User: The target is an HTH lysR-type domain-containing protein from Saccharospirillaceae.

Target sequence: MIDLNLYRVFDAVYRERNLTLAGRRLGVSQPAVSNALGRLRSHYNDPLFIRRGREMRPTALAERIVPTVQQALMMLGETLEPGR

Starting nanobody, numbered sequentially: QVQLAETGGGLVQPGGARTLSCAASESSMSDLILGWYRQAPGKPRELVAEISTIGITFYGDSLKGRFTISRDNAANTVNLQMNNLAPEDTALYYCNAVEWEDDYIPEYWGQGTQVTVSS

Co-folded model of the target and the binder:
Amino acid sequence: MIDLNLYRVFDAVYRERNLTLAGRRLGVSQPAVSNALGRLRSHYNDPLFIRRGREMRPTALAERIVPTVQQALMMLGETLEPGR
Amino acid sequence: QVQLAETGGGLVQPGGARTLSCAASESSMSDLILGWYRQAPGKPRELVAEISTIGITFYGDSLKGRFTISRDNAANTVNLQMNNLAPEDTALYYCNAVEWEDDYIPEYWGQGTQVTVSS
């Protein structure tokens, strides 16, 4: 149902607090990051990140889901490591 | 647009408790993300707590579970219950509201209410 790649964008924005830097981390353009964030916002009915000056501040809902999102990404990433 | 007014500040003894309240005029809070911030003398403003439109809460790192944010949409208020207050909690406390409508996310701030914990 939901495109799971959106969560890679969520994590990058959370870590970088900046849409351009998030794009650089992922190897995609800032408009692609902005589009993905818009899709996530629609799924959660929450802005997830709010612009404050040059930084994107996470909302309470974003902060609530971060640990679960990051753990899920880590677990999937573990399937790619040699010797697992 | 949204006008916010804080109440409940004042002088408190260490270990004491206090509830701050923030009321909106001319607008309903039910569709707003609401929060409390504080600014101690000589320090930057910091997040104390935020509550989403559906009640999901988040707290700043320095609070150690002593503070509770709640919203009362019927009373059109957002409250901050503060327990076990210490001199380090002395600050000007601000109410914050965030409106989200498509690509526009305006924020509103109250004037602040002073909480002073005697040393």
């Amino acid at each position: 149902m939901i495109d799971l790649n959106l969560y890679r964008v969520f994590d990058a924005v959370y870590r970088e607090r900046n849409l351009t830097l998030a794009g650089r981390r992922l190897g995609v353009s800032q408009p692609a990051v902005s589009n993905a964030l818009g899709r996530l916002r629609s799924h959660y009915n929450d802005p997830l990140f709010i612009r404050r000056g040059r930084e994107m501040r996470p909302t309470a809902l974003a902060e609530r889901i971060v640990p679960t999102v990051q753990q899920a990404l880590m677990m999937l990433g573990e399937t790619l490591e040699p010797g697992r | 647009q949204v006008q916010l007014a804080e109440t409940g500040g004042g002088l408190v003894q260490p270990g004491g408790a206090r509830t701050l309240s923030c009321a909106a005029s001319e607008s309903s809070m039910s569709d707003l993300i609401l929060g409390w911030y504080r600014q101690a003398p000589g320090k930057p403003r910091e997040l104390v707590a935020e509550i989403s439109t559906i009640g999901i809460t988040f707290y700043g790192d320095s609070l150690k579970g002593r503070f509770t944010i709640s919203r009362d949409n019927a009373a059109n208020t957002v409250n901050l219950q503060m327990n076990n207050l210490a001199p380090e909690d002395t600050a000007l406390y601000y109410c914050n509201a965030v409106e989200w409508e498509d690509d526009y996310i305006p924020e509103y701030w109250g004037q602040g209410t002073q909480v002073t914990v005697s040393s």

All structures and binding outcomes here are computational estimates, not measurements.

What happens on changing the binder's serine 52 to proline and asparagine 96 to tyrosine?

Expert: Computed binding falls sharply from the starting design, our reference. Ser52 only grazes target Asp46, and Asn96 target Arg52. The mutant cannot be placed reliably, and neither change can be singled out.

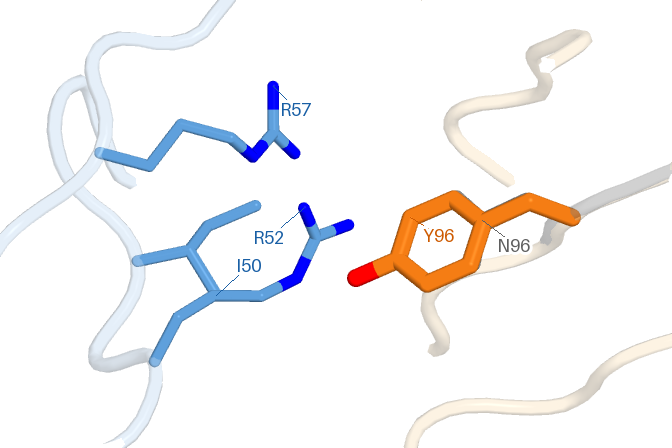
Asparagine 96 to tyrosine, overlaid on the reference pose, with the old side chain gray, the new orange, and target Ile50, Arg52 and Arg57 blue. Throughout, dashed lines are the polar contacts of just the one model drawn; only those that persist from model to model count as bonds in the text.

User: What about tryptophan 100 to serine?

Expert: It is predicted to impair binding. In CDR3, Trp100 lies against target Arg41, Asn45, Asp46 and Pro47. No dependable pose emerges with serine, which probably cannot cover that patch.

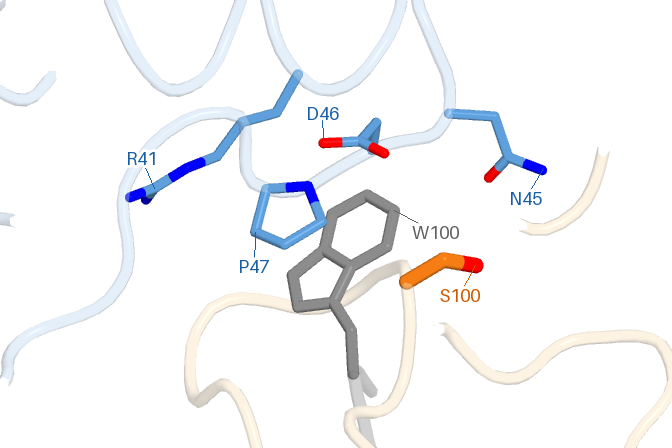
Tryptophan 100 to serine, beside target Arg41, Asn45, Asp46 and Pro47.

User: And isoleucine 33 to aspartate?

Expert: Computed binding goes down. Ile33, in CDR1, rests on target Pro47. The mutant's placement is uncertain, but a charge likely suits that nonpolar ring poorly.

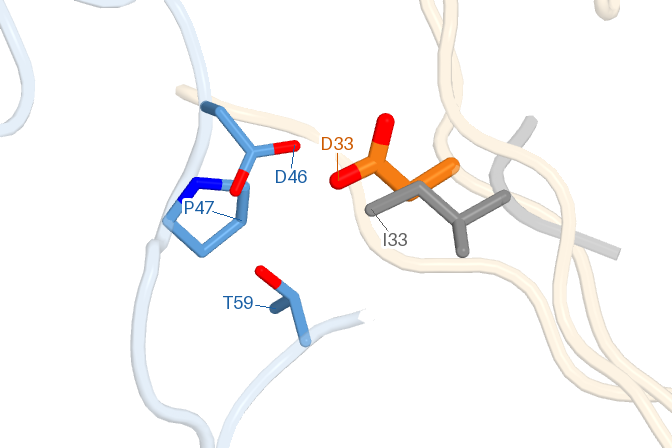
Isoleucine 33 to aspartate, near target Asp46, Pro47 and Thr59.

User: Tryptophan 100 to histidine?

Expert: This is predicted to impair binding. Its contacts are unresolved, though a smaller, more polar ring may not match tryptophan's coverage around target Pro47.

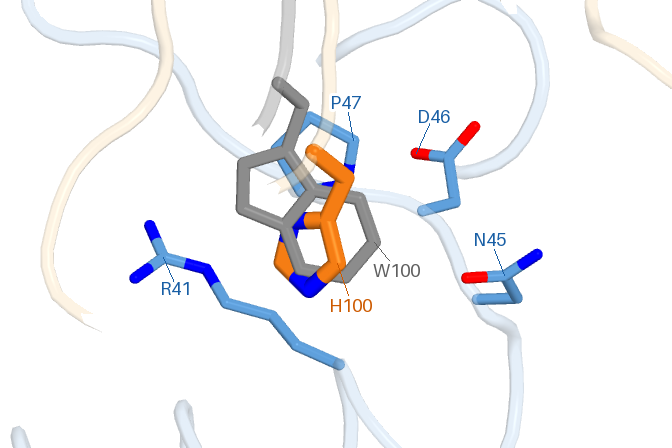
Tryptophan 100 to histidine, with target Arg41, Asn45, Asp46 and Pro47.

User: How does valine 98 to tryptophan fare?

Expert: Computed binding drops steeply. Val98, in CDR3, meets target Ile50. The mutant has no convincing pose, perhaps because the large indole lacks room.

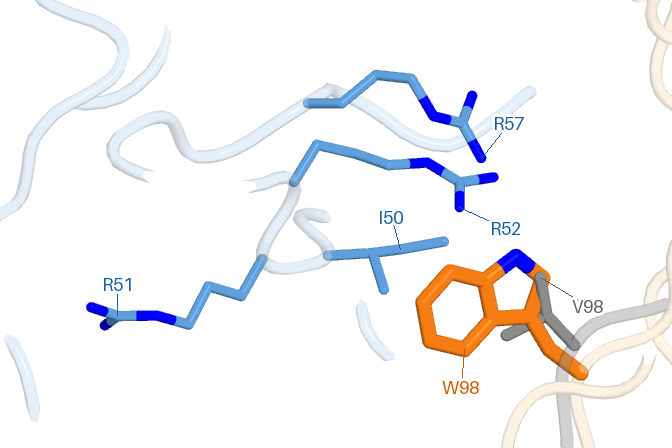
Valine 98 to tryptophan, near target Ile50, Arg52 and Arg57.

User: Phenylalanine 58 to threonine with isoleucine 105 to tyrosine?

Expert: The pair is predicted to impair binding. Phe58 in CDR2 touches target Ala60 and Glu63, while Ile105 in CDR3 touches target Ile50. The new contacts are uncertain, and either change could be responsible.

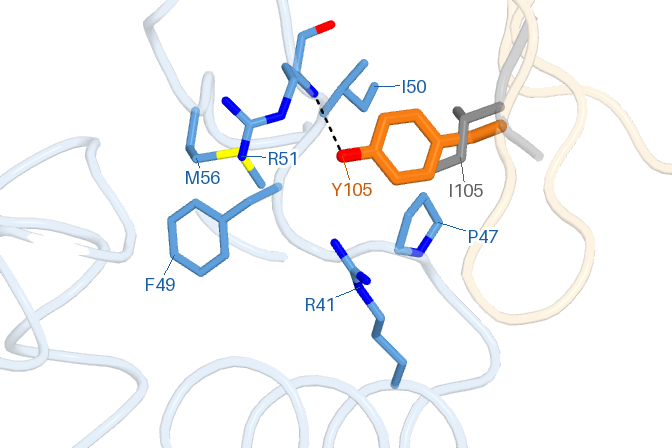
Isoleucine 105 to tyrosine, near target Arg41, Pro47 and Ile50.

User: Isoleucine 56 to aspartate?

Expert: Computed binding goes up, making this the reference. In CDR2, Ile56 leans on Leu61 and Arg64 of a target helix. Aspartate keeps both contacts, reaches target Ala60 and forms a salt bridge with Arg64. That charge pairing seems to outweigh the packing lost between Ile105 and target Ile50, and between Glu107 and target Arg52.

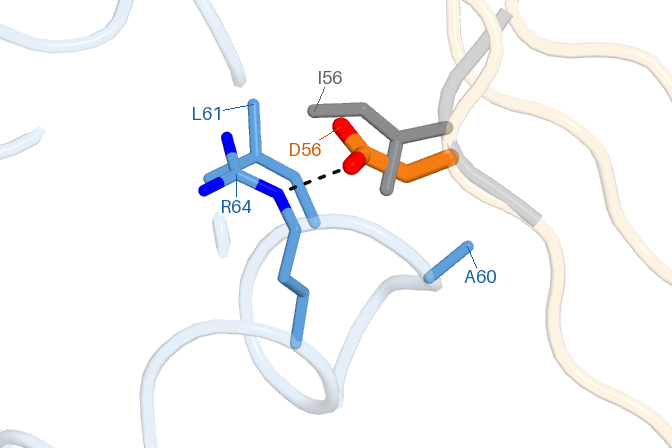
Isoleucine 56 to aspartate, beside target Ala60, Leu61 and Arg64.

User: What does phenylalanine 58 to lysine do?

Expert: It is predicted to impair binding. Lysine retains contact with target Ala60 and Glu63, adding a salt bridge to Glu63 and a hydrogen bond to the target's Pro58 backbone. However, it also approaches target Arg57, and repulsion may outweigh those gains.

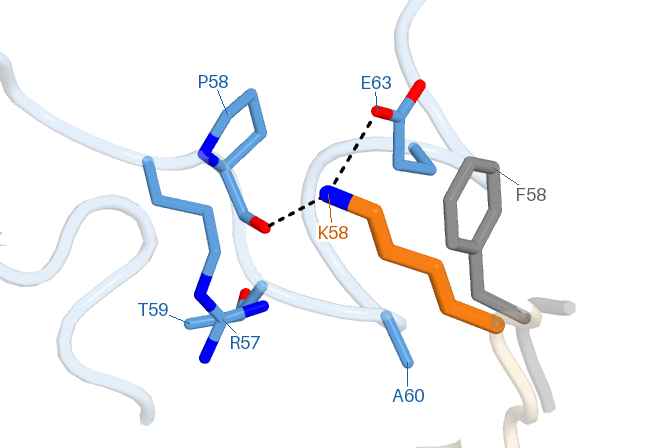
Phenylalanine 58 to lysine, with target Arg57, Pro58, Ala60 and Glu63.

User: Glutamate 50 to methionine?

Expert: Computed binding goes far down. Glu50, in CDR2, forms a salt bridge with target Arg57 and a hydrogen bond to the target's Ala60 backbone. Methionine has no carboxylate to reproduce them, which may explain why no reliable pose appears.

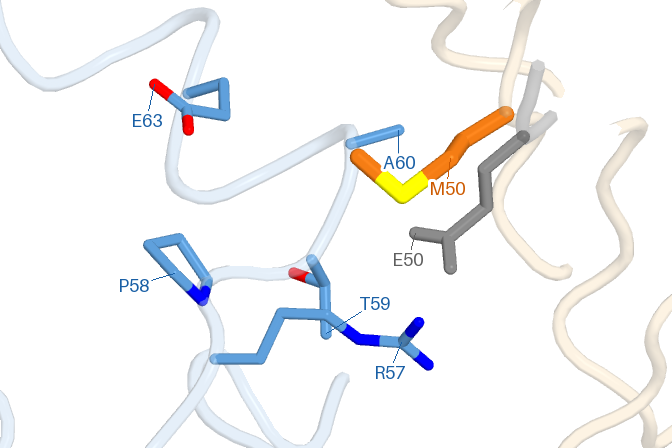
Glutamate 50 to methionine, near target Arg57, Thr59 and Ala60.

User: Aspartate 56 to lysine plus tryptophan 100 to histidine?

Expert: Together they are predicted to impair binding greatly. The pose is unclear, but lysine would presumably repel Asp56's partner, target Arg64. That may compound the cost already seen for histidine alone.

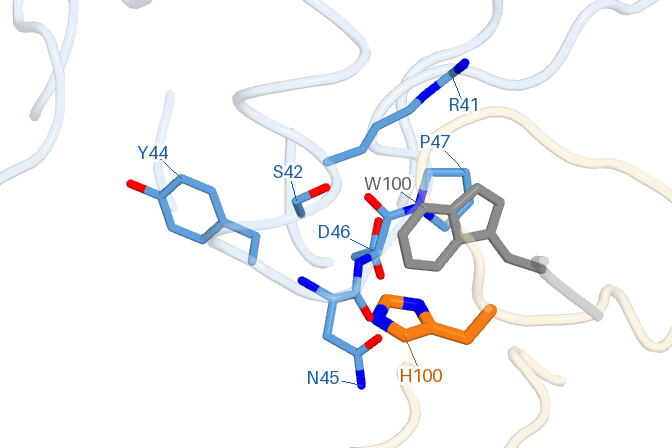
Tryptophan 100 to histidine, overlaid on the reference pose near target Arg41, Asn45 and Pro47.

User: Isoleucine 33 to histidine and isoleucine 105 to leucine?

Expert: This mutant is predicted to improve binding and becomes the reference. His33 keeps target Pro47 and adds Ile50 and Thr59. Leu105 settles against target Arg41 and Pro47, which Ile105 only skims.

Elsewhere, Val98 reaches target Pro47, and hydrogen bonds link Thr53 to the target's Asn45 backbone and the Asp102 backbone to target Arg41, while Phe58 loses target Glu63. Broader packing may explain the gain, but neither change is isolated.

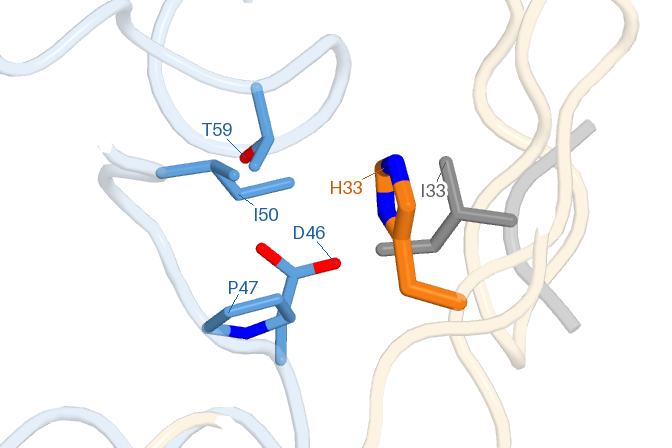
Isoleucine 33 to histidine, beside target Pro47, Ile50 and Thr59.

User: How about tryptophan 100 to proline?

Expert: Computed binding declines. Proline still meets target Asn45, Asp46 and Pro47 but loses Arg41. As with serine and histidine, a smaller side chain seems a poor substitute.

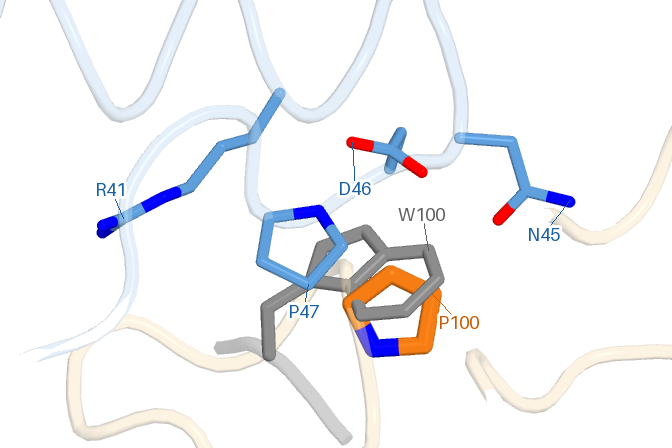
Tryptophan 100 to proline, with target Arg41, Asn45, Asp46 and Pro47.

User: Isoleucine 54 to proline with aspartate 102 to valine?

Expert: These are predicted to impair binding severely. Position 54 in CDR2 still touches target Leu61, but position 102 in CDR3 loses its backbone hydrogen bond to target Arg41. Either change might reshape its loop.

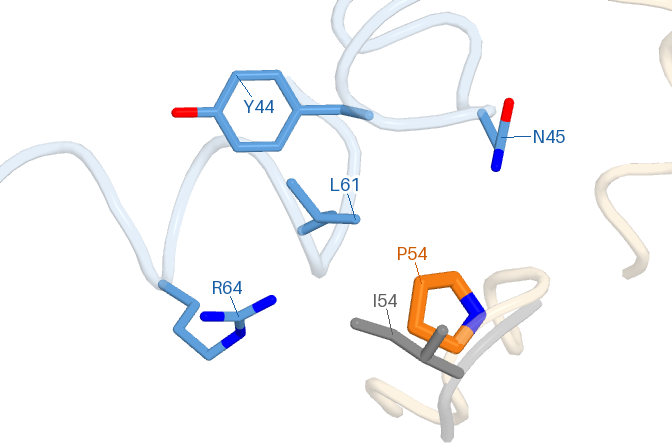
Isoleucine 54 to proline, near target Asn45, Leu61 and Arg64.

User: Histidine 33 to leucine and threonine 53 to valine?

Expert: Computed binding rises, and both changes enter the reference. Leu33 keeps histidine's contacts with target Pro47, Ile50 and Thr59, while Val53 in CDR2 gives up the hydrogen bond to target Asn45. Glu50, Phe58 and Leu105 gain packing against target Thr59, Glu63 and Ile50, respectively, while Val98 loses target Pro47 and Trp100 loses target Arg41. Leucine may better suit its largely nonpolar patch, though the credit cannot be divided.

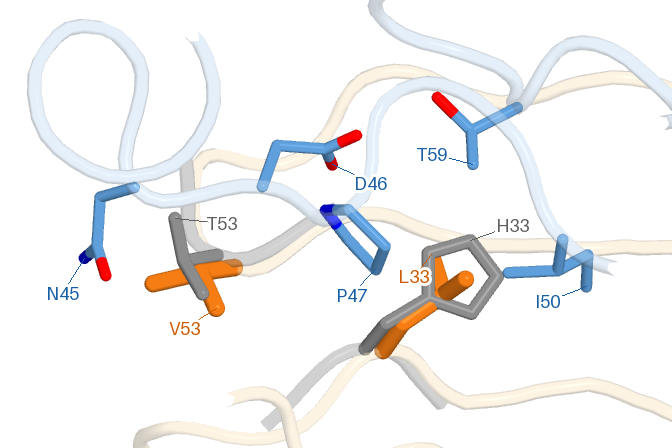
Histidine 33 to leucine and threonine 53 to valine, with target Asn45, Pro47, Ile50 and Thr59.

User: Serine 52 to phenylalanine?

Expert: Computed binding plunges. Ser52, in CDR2, just brushes target Asp46 and Leu61. The mutant's pose is unresolved, but light contact need not mean there is room for a ring.

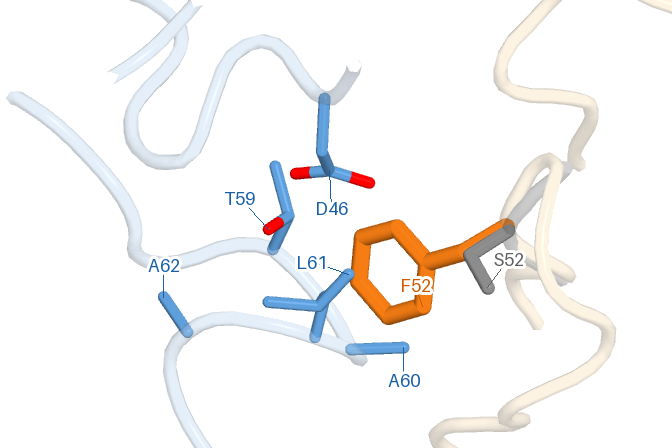
Serine 52 to phenylalanine, overlaid on the reference pose near target Asp46 and Leu61.

User: Leucine 33 to isoleucine with phenylalanine 58 to tyrosine?

Expert: The combination is predicted to impair binding greatly. Leu33 contacts target Pro47, Ile50 and Thr59, and Phe58 target Ala60 and Glu63. With no trustworthy mutant pose, contacts do not explain why such modest changes cost so much.

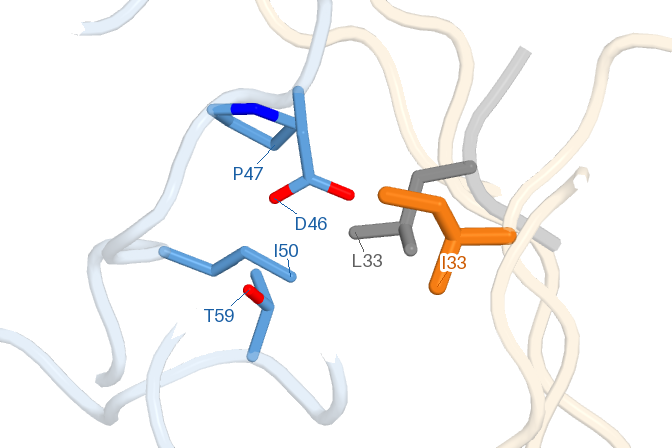
Leucine 33 to isoleucine, beside target Pro47, Ile50 and Thr59.

User: Phenylalanine 58 to leucine?

Expert: It is predicted to improve binding and becomes the reference. Leucine stays against target Ala60 but leaves Glu63, and Leu33 loses target Thr59. These losses do not account for the gain.

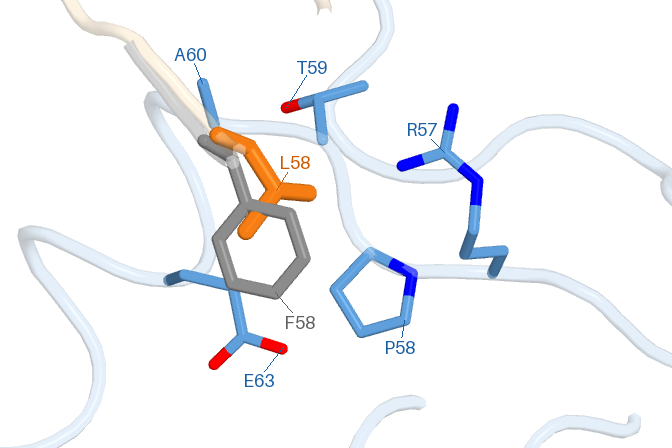
Phenylalanine 58 to leucine, near target Thr59, Ala60 and Glu63.

User: Which design is best overall?

Expert: The current reference, whose computed binding is far above the start and whose interface is confidently modelled. It carries Leu33, Val53, Asp56, Leu58 and Leu105.

Final sequence: QVQLAETGGGLVQPGGARTLSCAASESSMSDLLLGWYRQAPGKPRELVAEISVIGDTLYGDSLKGRFTISRDNAANTVNLQMNNLAPEDTALYYCNAVEWEDDYLPEYWGQGTQVTVSS

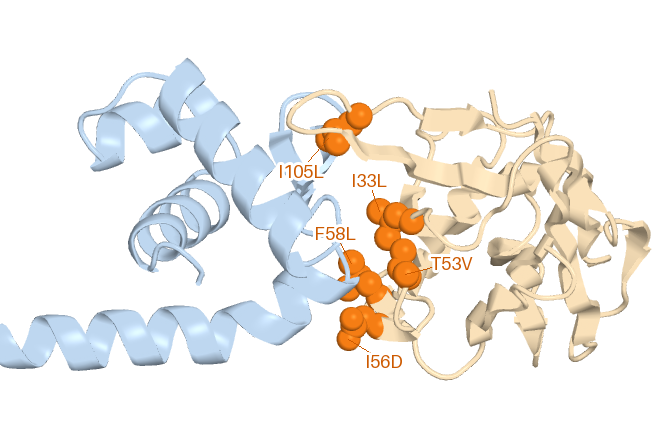
The final complex, with the target pale blue, the binder pale orange and side chains that differ from the start as orange spheres.

User: What does this target want from a binder?

Expert: The predictions favor a nonpolar center bordered by acidic side chains. Binder Leu33, Val98 and Leu105 cover the patch formed by target Pro47 and Ile50, with the broad ring of Trp100 over the target's Asn45 to Pro47 loop. Binder Ile54 and Leu58 meet the target helix at Leu61 and Ala60.

Around these, binder Glu50, Asp56 and Glu107 pair with target Arg57, Arg64 and Arg52, respectively. Binder Tyr37, Asn96, Asp103 and the Asp102 backbone add hydrogen bonds.

On the binder, the predictions argue against shrinking Trp100, removing the charge of Glu50, putting bulky rings at 52 or 98, or placing aspartate at 33 or lysine at 58.